# Reshaping a minibinder, side chain by side chain

The target was the prolyl-tRNA synthetase associated domain-containing protein from Negativibacillus massiliensis.

Target sequence: MNDPKEAVYTFLQQNNISYQTCSHPAVYTIEEMMAQNIPHSEAIAKNLFVRDDNKRHYYLIVIRGEKRVDLKQFAKTANTRRLGFASEKDLFSILSLTRGSVTPLGILNDSEKKVTVFFDQSYQHQLIAVHPNENTATVYLNADDLFELIKAHGNPIFWLPVDWSSPADLPPQAE

Starting binder: QVFRLTEEELKRVFSAEDVRKVKEALLRWYEKGRLSAEDRRVLREIGKKYNVRSFSLRIDPENGEVSVHVAIASQ

A model of the two together, with the target as the first chain:
Amino acid sequence: MNDPKEAVYTFLQQNNISYQTCSHPAVYTIEEMMAQNIPHSEAIAKNLFVRDDNKRHYYLIVIRGEKRVDLKQFAKTANTRRLGFASEKDLFSILSLTRGSVTPLGILNDSEKKVTVFFDQSYQHQLIAVHPNENTATVYLNADDLFELIKAHGNPIFWLPVDWSSPADLPPQAE
Amino acid sequence: QVFRLTEEELKRVFSAEDVRKVKEALLRWYEKGRLSAEDRRVLREIGKKYNVRSFSLRIDPENGEVSVHVAIASQ
Repeated sequence: MNDPKEAVYTFLQQNNISYQTCSHPAVYTIEEMMAQNIPHSEAIAKNLFVRDDNKRHYYLIVIRGEKRVDLKQFAKTANTRRLGFASEKDLFSILSLTRGSVTPLGILNDSEKKVTVFFDQSYQHQLIAVHPNENTATVYLNADDLFELIKAHGNPIFWLPVDWSSPADLPPQAE
Repeated sequence: QVFRLTEEELKRVFSAEDVRKVKEALLRWYEKGRLSAEDRRVLREIGKKYNVRSFSLRIDPENGEVSVHVAIASQ
């Protein structure tokens, strides 16, 4: 089978992870994803692939889709150097993903374990919705299972309080 | 090693009652966004009975099709 999403499904099954999957047209932004009218839009993850200013450390920040990340506040909370978004070249070479298709399941492609992963702690014991390495489907699973899968893969992974970013606390998105 | 069963194949392996229980639990999970303690217990019990590694629900909203798939261990 040469279907990348089917490879993800097989891997989840081999790791005793139950899941649900829903196909849809390709989506490229979180806004397009929200417009798909799939259930549990609150579970949809926003995934930020960032690196420190000397490009030595890479991080994947997984938060709820309605939240925004202040990278300066994140760096302070996680005790990192100044952060910026990783290039599309780095995204492809480290995770085999393209911009708009970032997913924590892409960590399975990080054979060197270069990426440190942070999950919004609000996902503990909750449903998470992420792409199965393709933007034409969405996988729903228990976020604890995804956390443990990534931990078993060997990447450093942590639950992070992300309470500084909420729709009520952010500037309007009129920009 | 893992054997994948489609819903049609599953009906030949699981009792009809167990197929119904699995599908109902997975549909509740999809619709409600969480797997209740009762449904988790039911899936765990059925999983032990048939040596299931993974339960999955596949949904195609274009045609409204919903199917249950399971993966069972060969050993």

The structures and binding outcomes here are all computer predictions, not measurements.

1. Leu26Glu put a negative charge in the binder's second helix. The starting design, the first parent, had no reliable docked position, so Leu26 had no known partners. With the replacement, the binder was expected to bind less tightly. It remained unplaced, leaving no contacts to explain the decline.

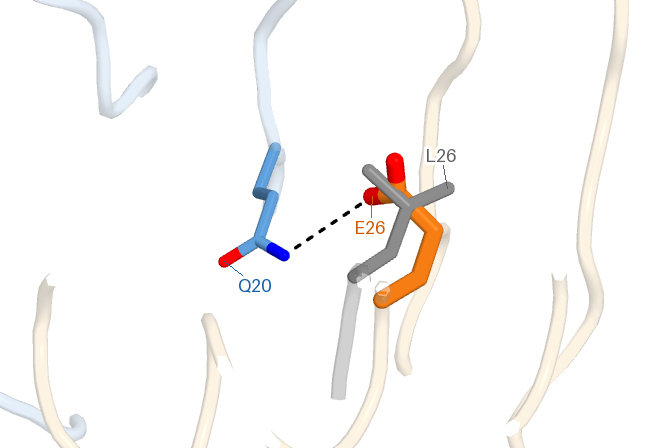
Leu26Glu near target Gln20, with the old side chain gray, the new one orange and target residues blue. Each close-up shows one of several predicted models, with close polar atoms joined by dashes; only those that persist from model to model count as bonds in the text.

2. Trp29Met exchanged a broad ring on the same helix, also without assigned contacts, for a flexible chain. The change decreased predicted affinity. Docking stayed uncertain, though losing so much nonpolar surface may have mattered.

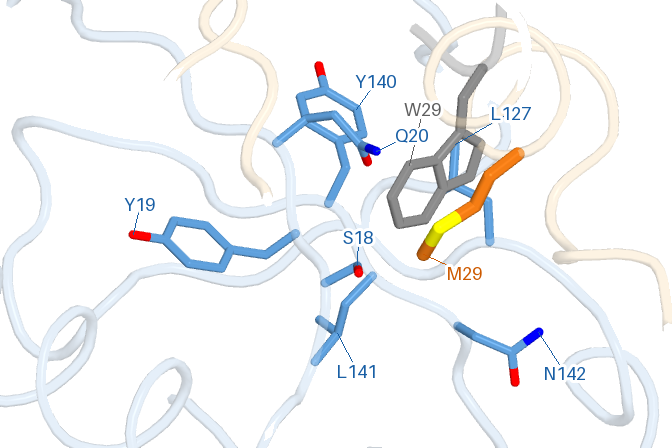
Trp29Met with target Ser18, Tyr19, Gln20 and Leu127.

3. Leu26Tyr, Tyr30Ile and Glu31Arg altered the second helix, and Ile59Gln the second strand, all at sites with no established partners. Together they destabilized the modelled complex. No dependable arrangement emerged, and no single replacement could be blamed.

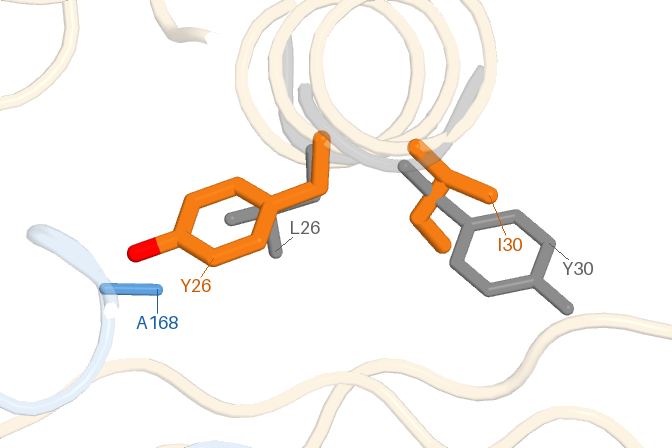
Tyr30Ile and Leu26Tyr near target Ala168, with the old binder laid onto the new pose.

4. Phe55Tyr added a hydroxyl to a second-strand ring whose contacts were undetermined. Predicted engagement of the target persisted about unchanged, and the parent stayed. Tyr55 did form hydrogen bonds to target Ser18 and Tyr19, but through its backbone, which suggested that the hydroxyl offered little.

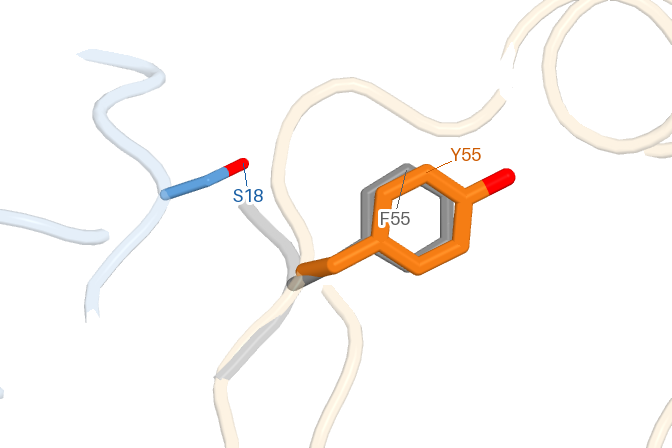
Phe55Tyr beside target Ser18.

5. Arg4Asn in the first strand came with Leu57Tyr, Arg58Tyr and Ile59Trp in the second, again without known contacts to lose. In silico, this looked like a downgrade. The variant shed two positive charges and gained three neighboring aromatics, but with its placement unresolved, the cause was unclear.

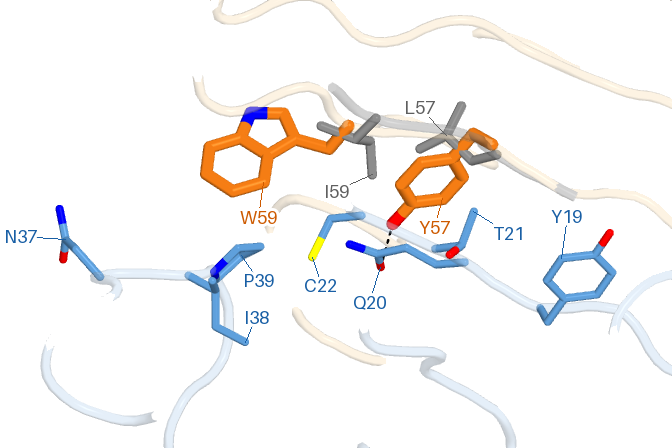
Ile59Trp and Leu57Tyr with target Tyr19 to Cys22 and Asn37 to Pro39.

6. Tyr30Leu removed a ring and hydroxyl from the second helix of the still unplaced parent. The binder was expected to bind less tightly. It found no convincing position either, so the contacts offered no explanation.

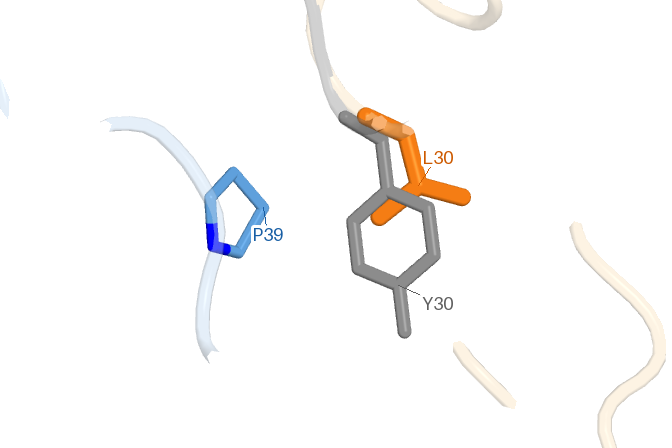
Tyr30Leu near target Pro39, with the old binder laid onto the new pose.

7. Pro61Leu replaced a proline, with no assigned partners, in the loop after the second strand. The change greatly increased predicted affinity, and this variant became the parent. The binder now had a defined seat: Leu61 rested against target Cys22, His24 and Ile38 and made a backbone hydrogen bond with target Ser23. Proline has no amide hydrogen to donate and restricts the backbone, so leucine probably let the strand pairing extend while also adding nonpolar contact.

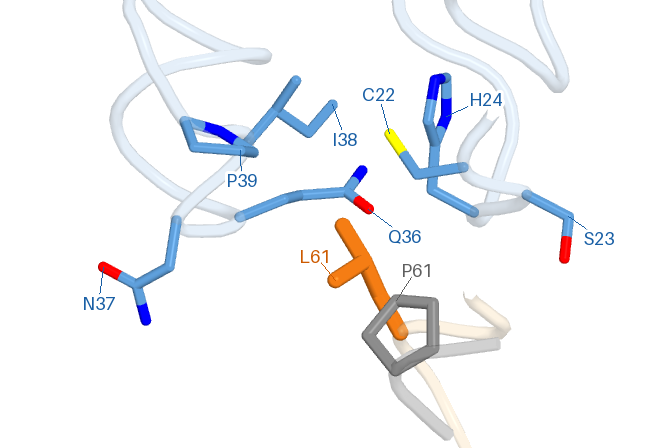
Pro61Leu with target Cys22, Ser23, His24 and Ile38.

8. Ala71Ile enlarged a third-strand residue that lay against Gln13 on a target helix. It strongly destabilized the predicted complex. Ile71 still met Gln13 and gained no partners. The contacts did not account for so large a loss, though a branched side chain may have crowded a spot suited to a methyl group.

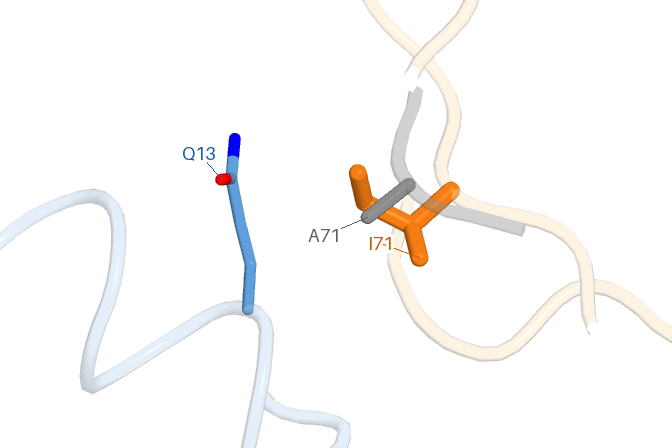
Ala71Ile beside target Gln13.

9. Arg34Leu removed the charge from a binder loop residue that had no consistent contact with the target. Modelled engagement was essentially unchanged, and the parent was kept. Leu34 found no lasting partner either, which likely explained the indifference.

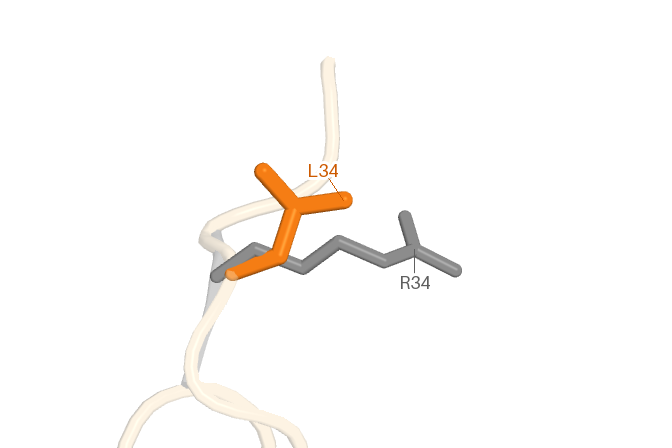
Arg34Leu, with no target residue close enough to be drawn.

10. Val2Leu lengthened a first-strand side chain that only grazed target Gln13 and Gln14. Computationally, it looked like a wash and was not adopted. Leu2 sat more fully against both glutamines, but covering these polar residues apparently earned little.

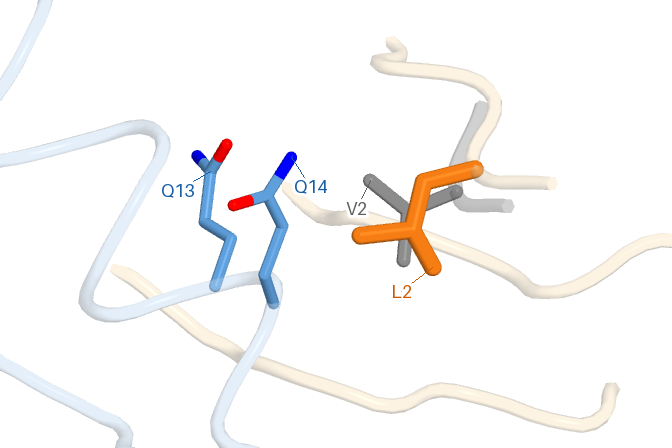
Val2Leu beside target Gln13 and Gln14.

11. Leu57Gln made a second-strand side chain polar, at a position whose backbone paired with target Tyr19 and Thr21. The binder was expected to bind far less tightly. That pairing survived, and the backbone of binder Leu26 even gained a hydrogen bond to target Gln20. The loss therefore probably came from the side chain, with leucine perhaps supporting the strand through nonpolar packing.

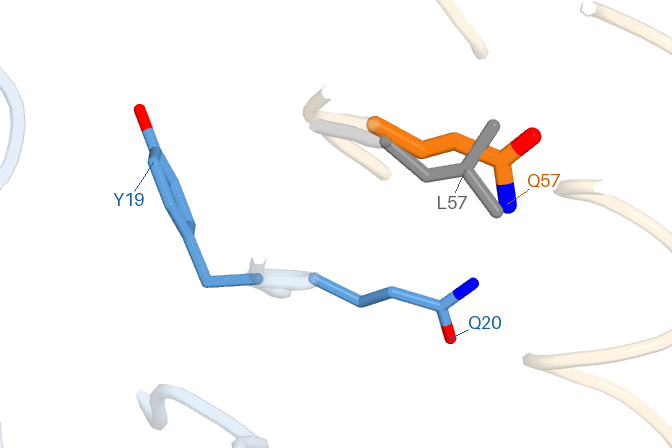
Leu57Gln with target Tyr19 and Gln20.

12. Arg4Tyr, Lys32Gly, Leu57Phe and Glu62Gln came together. In the parent, Arg4 formed a salt bridge with target Glu6 and hydrogen bonds to target Thr10 and Gln13. Lys32 brushed target His40, Leu57 paired with the target's strand, and Glu62 leaned on target Pro25. The set sharply decreased predicted affinity, and the binder lost its defined position. A helix loosened by glycine or a strand crowded by phenylalanine could have contributed, but neither was tested alone.

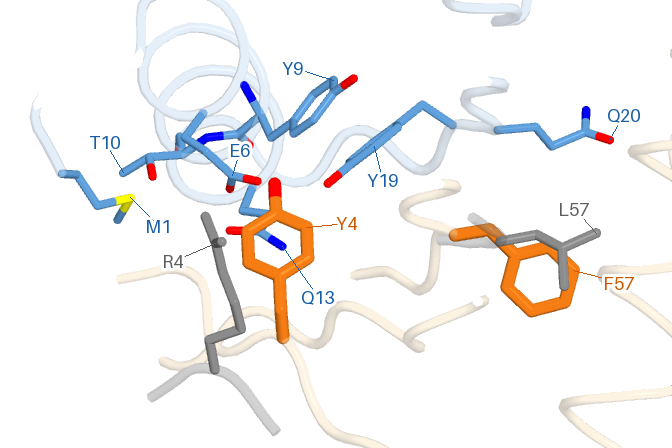
Arg4Tyr and Leu57Phe near target Glu6, Thr10, Gln13, Tyr19 and Gln20, with the variant laid onto the earlier design's pose.

13. Arg4Phe replaced the same arginine alone, removing the group that bonded to target Glu6, Thr10 and Gln13. It left the modelled complex about as stable, and the parent stayed. Phe4 kept only the packing against Gln13, while binder Trp29 lost touch with target Leu127, and binder Ala71 with target Gln13. Arginine's polar bonds thus seemed dispensable, perhaps because water competes well for such partners.

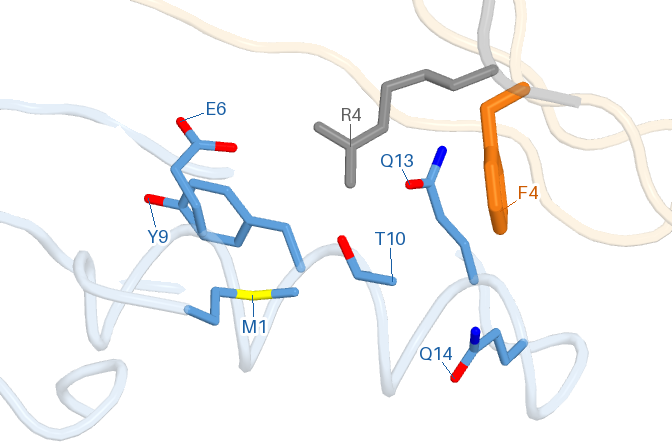
Arg4Phe with target Glu6, Thr10 and Gln13.

14. Tyr30Arg changed a helix residue that lay against target Gln20 and Pro39 and made backbone hydrogen bonds to Gln20 and His40. Predicted engagement intensified, and this variant became the parent. Arg30 gave up Gln20 but kept Pro39 and His40, and the backbones of binder Glu31 and Gly33 now bonded to target His40 too. A long, flexible side chain may have let the helix end settle against this target loop. Leucine and isoleucine had been tried here only before the binder had a defined position, so they made poor comparisons.

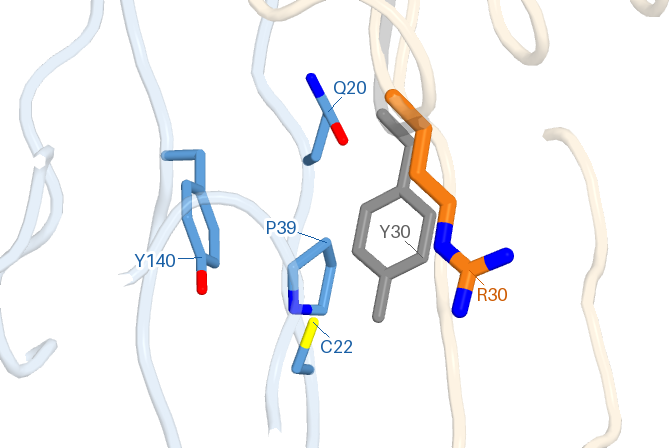
Tyr30Arg with target Gln20, Cys22, Pro39 and Tyr140.

15. Trp29Met was tried on the new parent, where the tryptophan spread across target Ser18, Tyr19, Gln20 and Leu127. In silico, it looked like a major downgrade. The binder no longer docked reliably. As in variant 2, methionine presumably could not stand in for a broad, rigid ring.

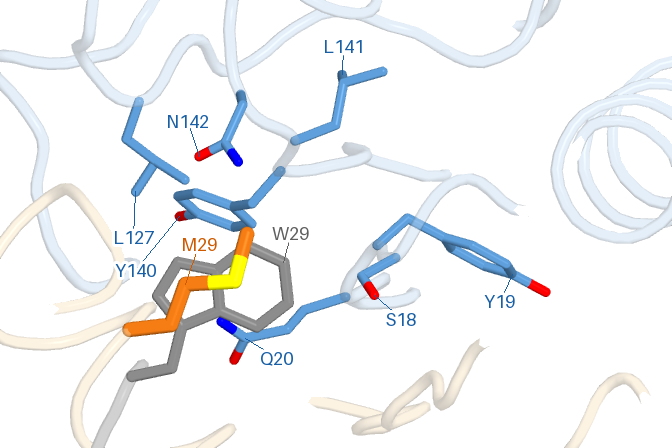
Trp29Met with target Ser18, Tyr19, Gln20, Leu127 and Tyr140.

16. Leu57Gln also returned, with Leu57 now touching target Gln20 as well as pairing with Tyr19 and Thr21. The binder was expected to bind less tightly. Gln57 kept those contacts and added a hydrogen bond to Gln20. Further along, however, binder Ile59 lost contact with target Cys22, and both Ile59 and Leu61 lost their backbone bonds to target Ser23. Again, leucine seemed to support the strand in a way that an extra polar bond could not replace.

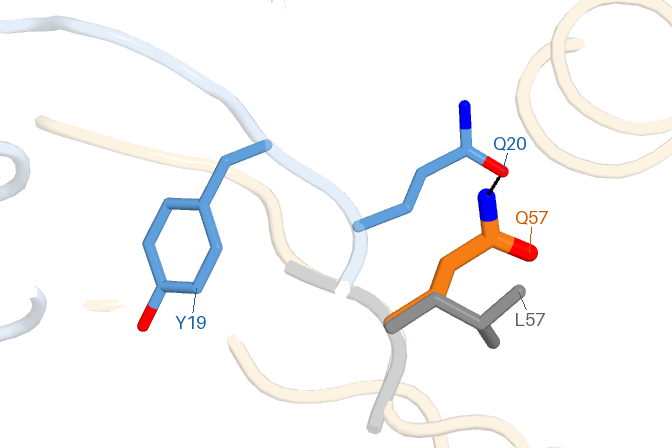
Leu57Gln beside target Tyr19 and Gln20.

17. Val2Leu, Arg34Leu, Ser56Thr and Ile59Trp were combined. In the parent, Val2 skimmed target Gln13 and Gln14, Arg34 had no regular partner, and Ser56 touched target Tyr19. Ile59 paired with target Thr21 and Ser23 and rested on Cys22. The set increased predicted affinity and was kept. Trp59 preserved the pairing and reached across target Thr21, Cys22, Pro39 and Tyr140. Leu2 met both glutamines more fully, Leu34 grazed target His125 to Leu127, and Thr56 stayed on Tyr19. Binder Leu61 traded target Ile38 for Gln36, and binder Arg4 now also lay against target Thr10. The tryptophan's wider coverage was a plausible contributor, especially as Val2Leu and Arg34Leu had been neutral alone. It was never isolated, though, and had also appeared in the weaker variant 5.

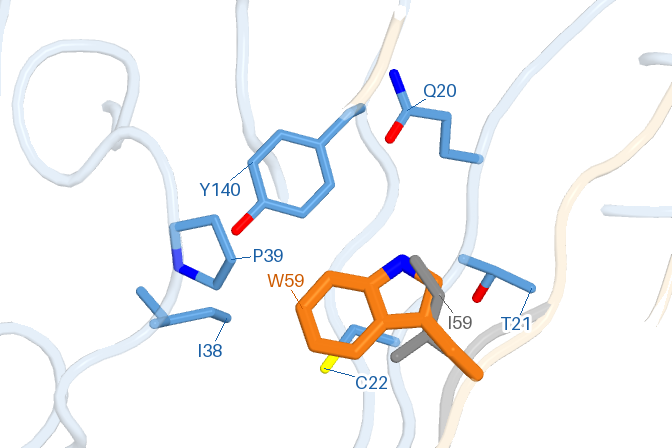
Ile59Trp with target Thr21, Cys22, Pro39 and Tyr140.

Variant 17 was the best design overall, with a well-defined modelled interface and far better predicted binding than the start. It carried Val2Leu, Tyr30Arg, Arg34Leu, Ser56Thr, Ile59Trp and Pro61Leu.

Final binder: QLFRLTEEELKRVFSAEDVRKVKEALLRWREKGLLSAEDRRVLREIGKKYNVRSFTLRWDLENGEVSVHVAIASQ

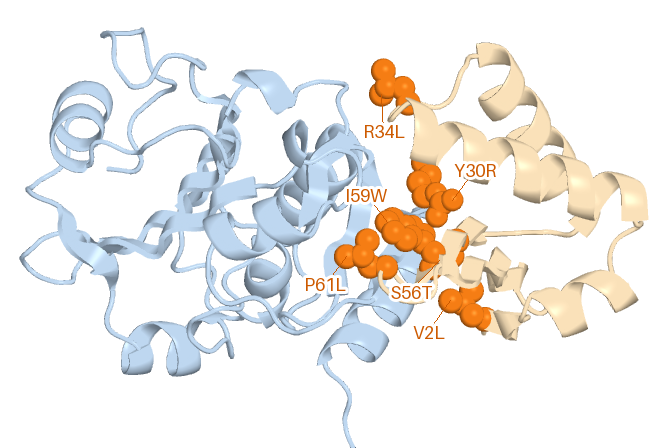
The whole final complex, with the target pale blue, the binder pale orange and side chains that differ from the start as orange spheres.

For this target, the predictions favor a binder strand that pairs backbone to backbone with target Tyr19, Thr21 and Ser23, through binder positions 55, 57, 59 and 61. Along it, they prefer leucine at 57 and a leucine at 61 that covers target Cys22 and His24. Tryptophan at 59 can bridge to target Pro39 and Tyr140, although its own contribution is uncertain.

Beside that strand, they favor tryptophan at binder position 29 over target Ser18 to Gln20, arginine at 30 with the helix end bonded to target His40, and a small residue at 71 facing target Gln13. Binder positions 2, 4 and 34 appear tolerant of the single replacements tried. The choices to avoid, by these predictions, are proline at 61, glutamine at 57, methionine at 29 and isoleucine at 71.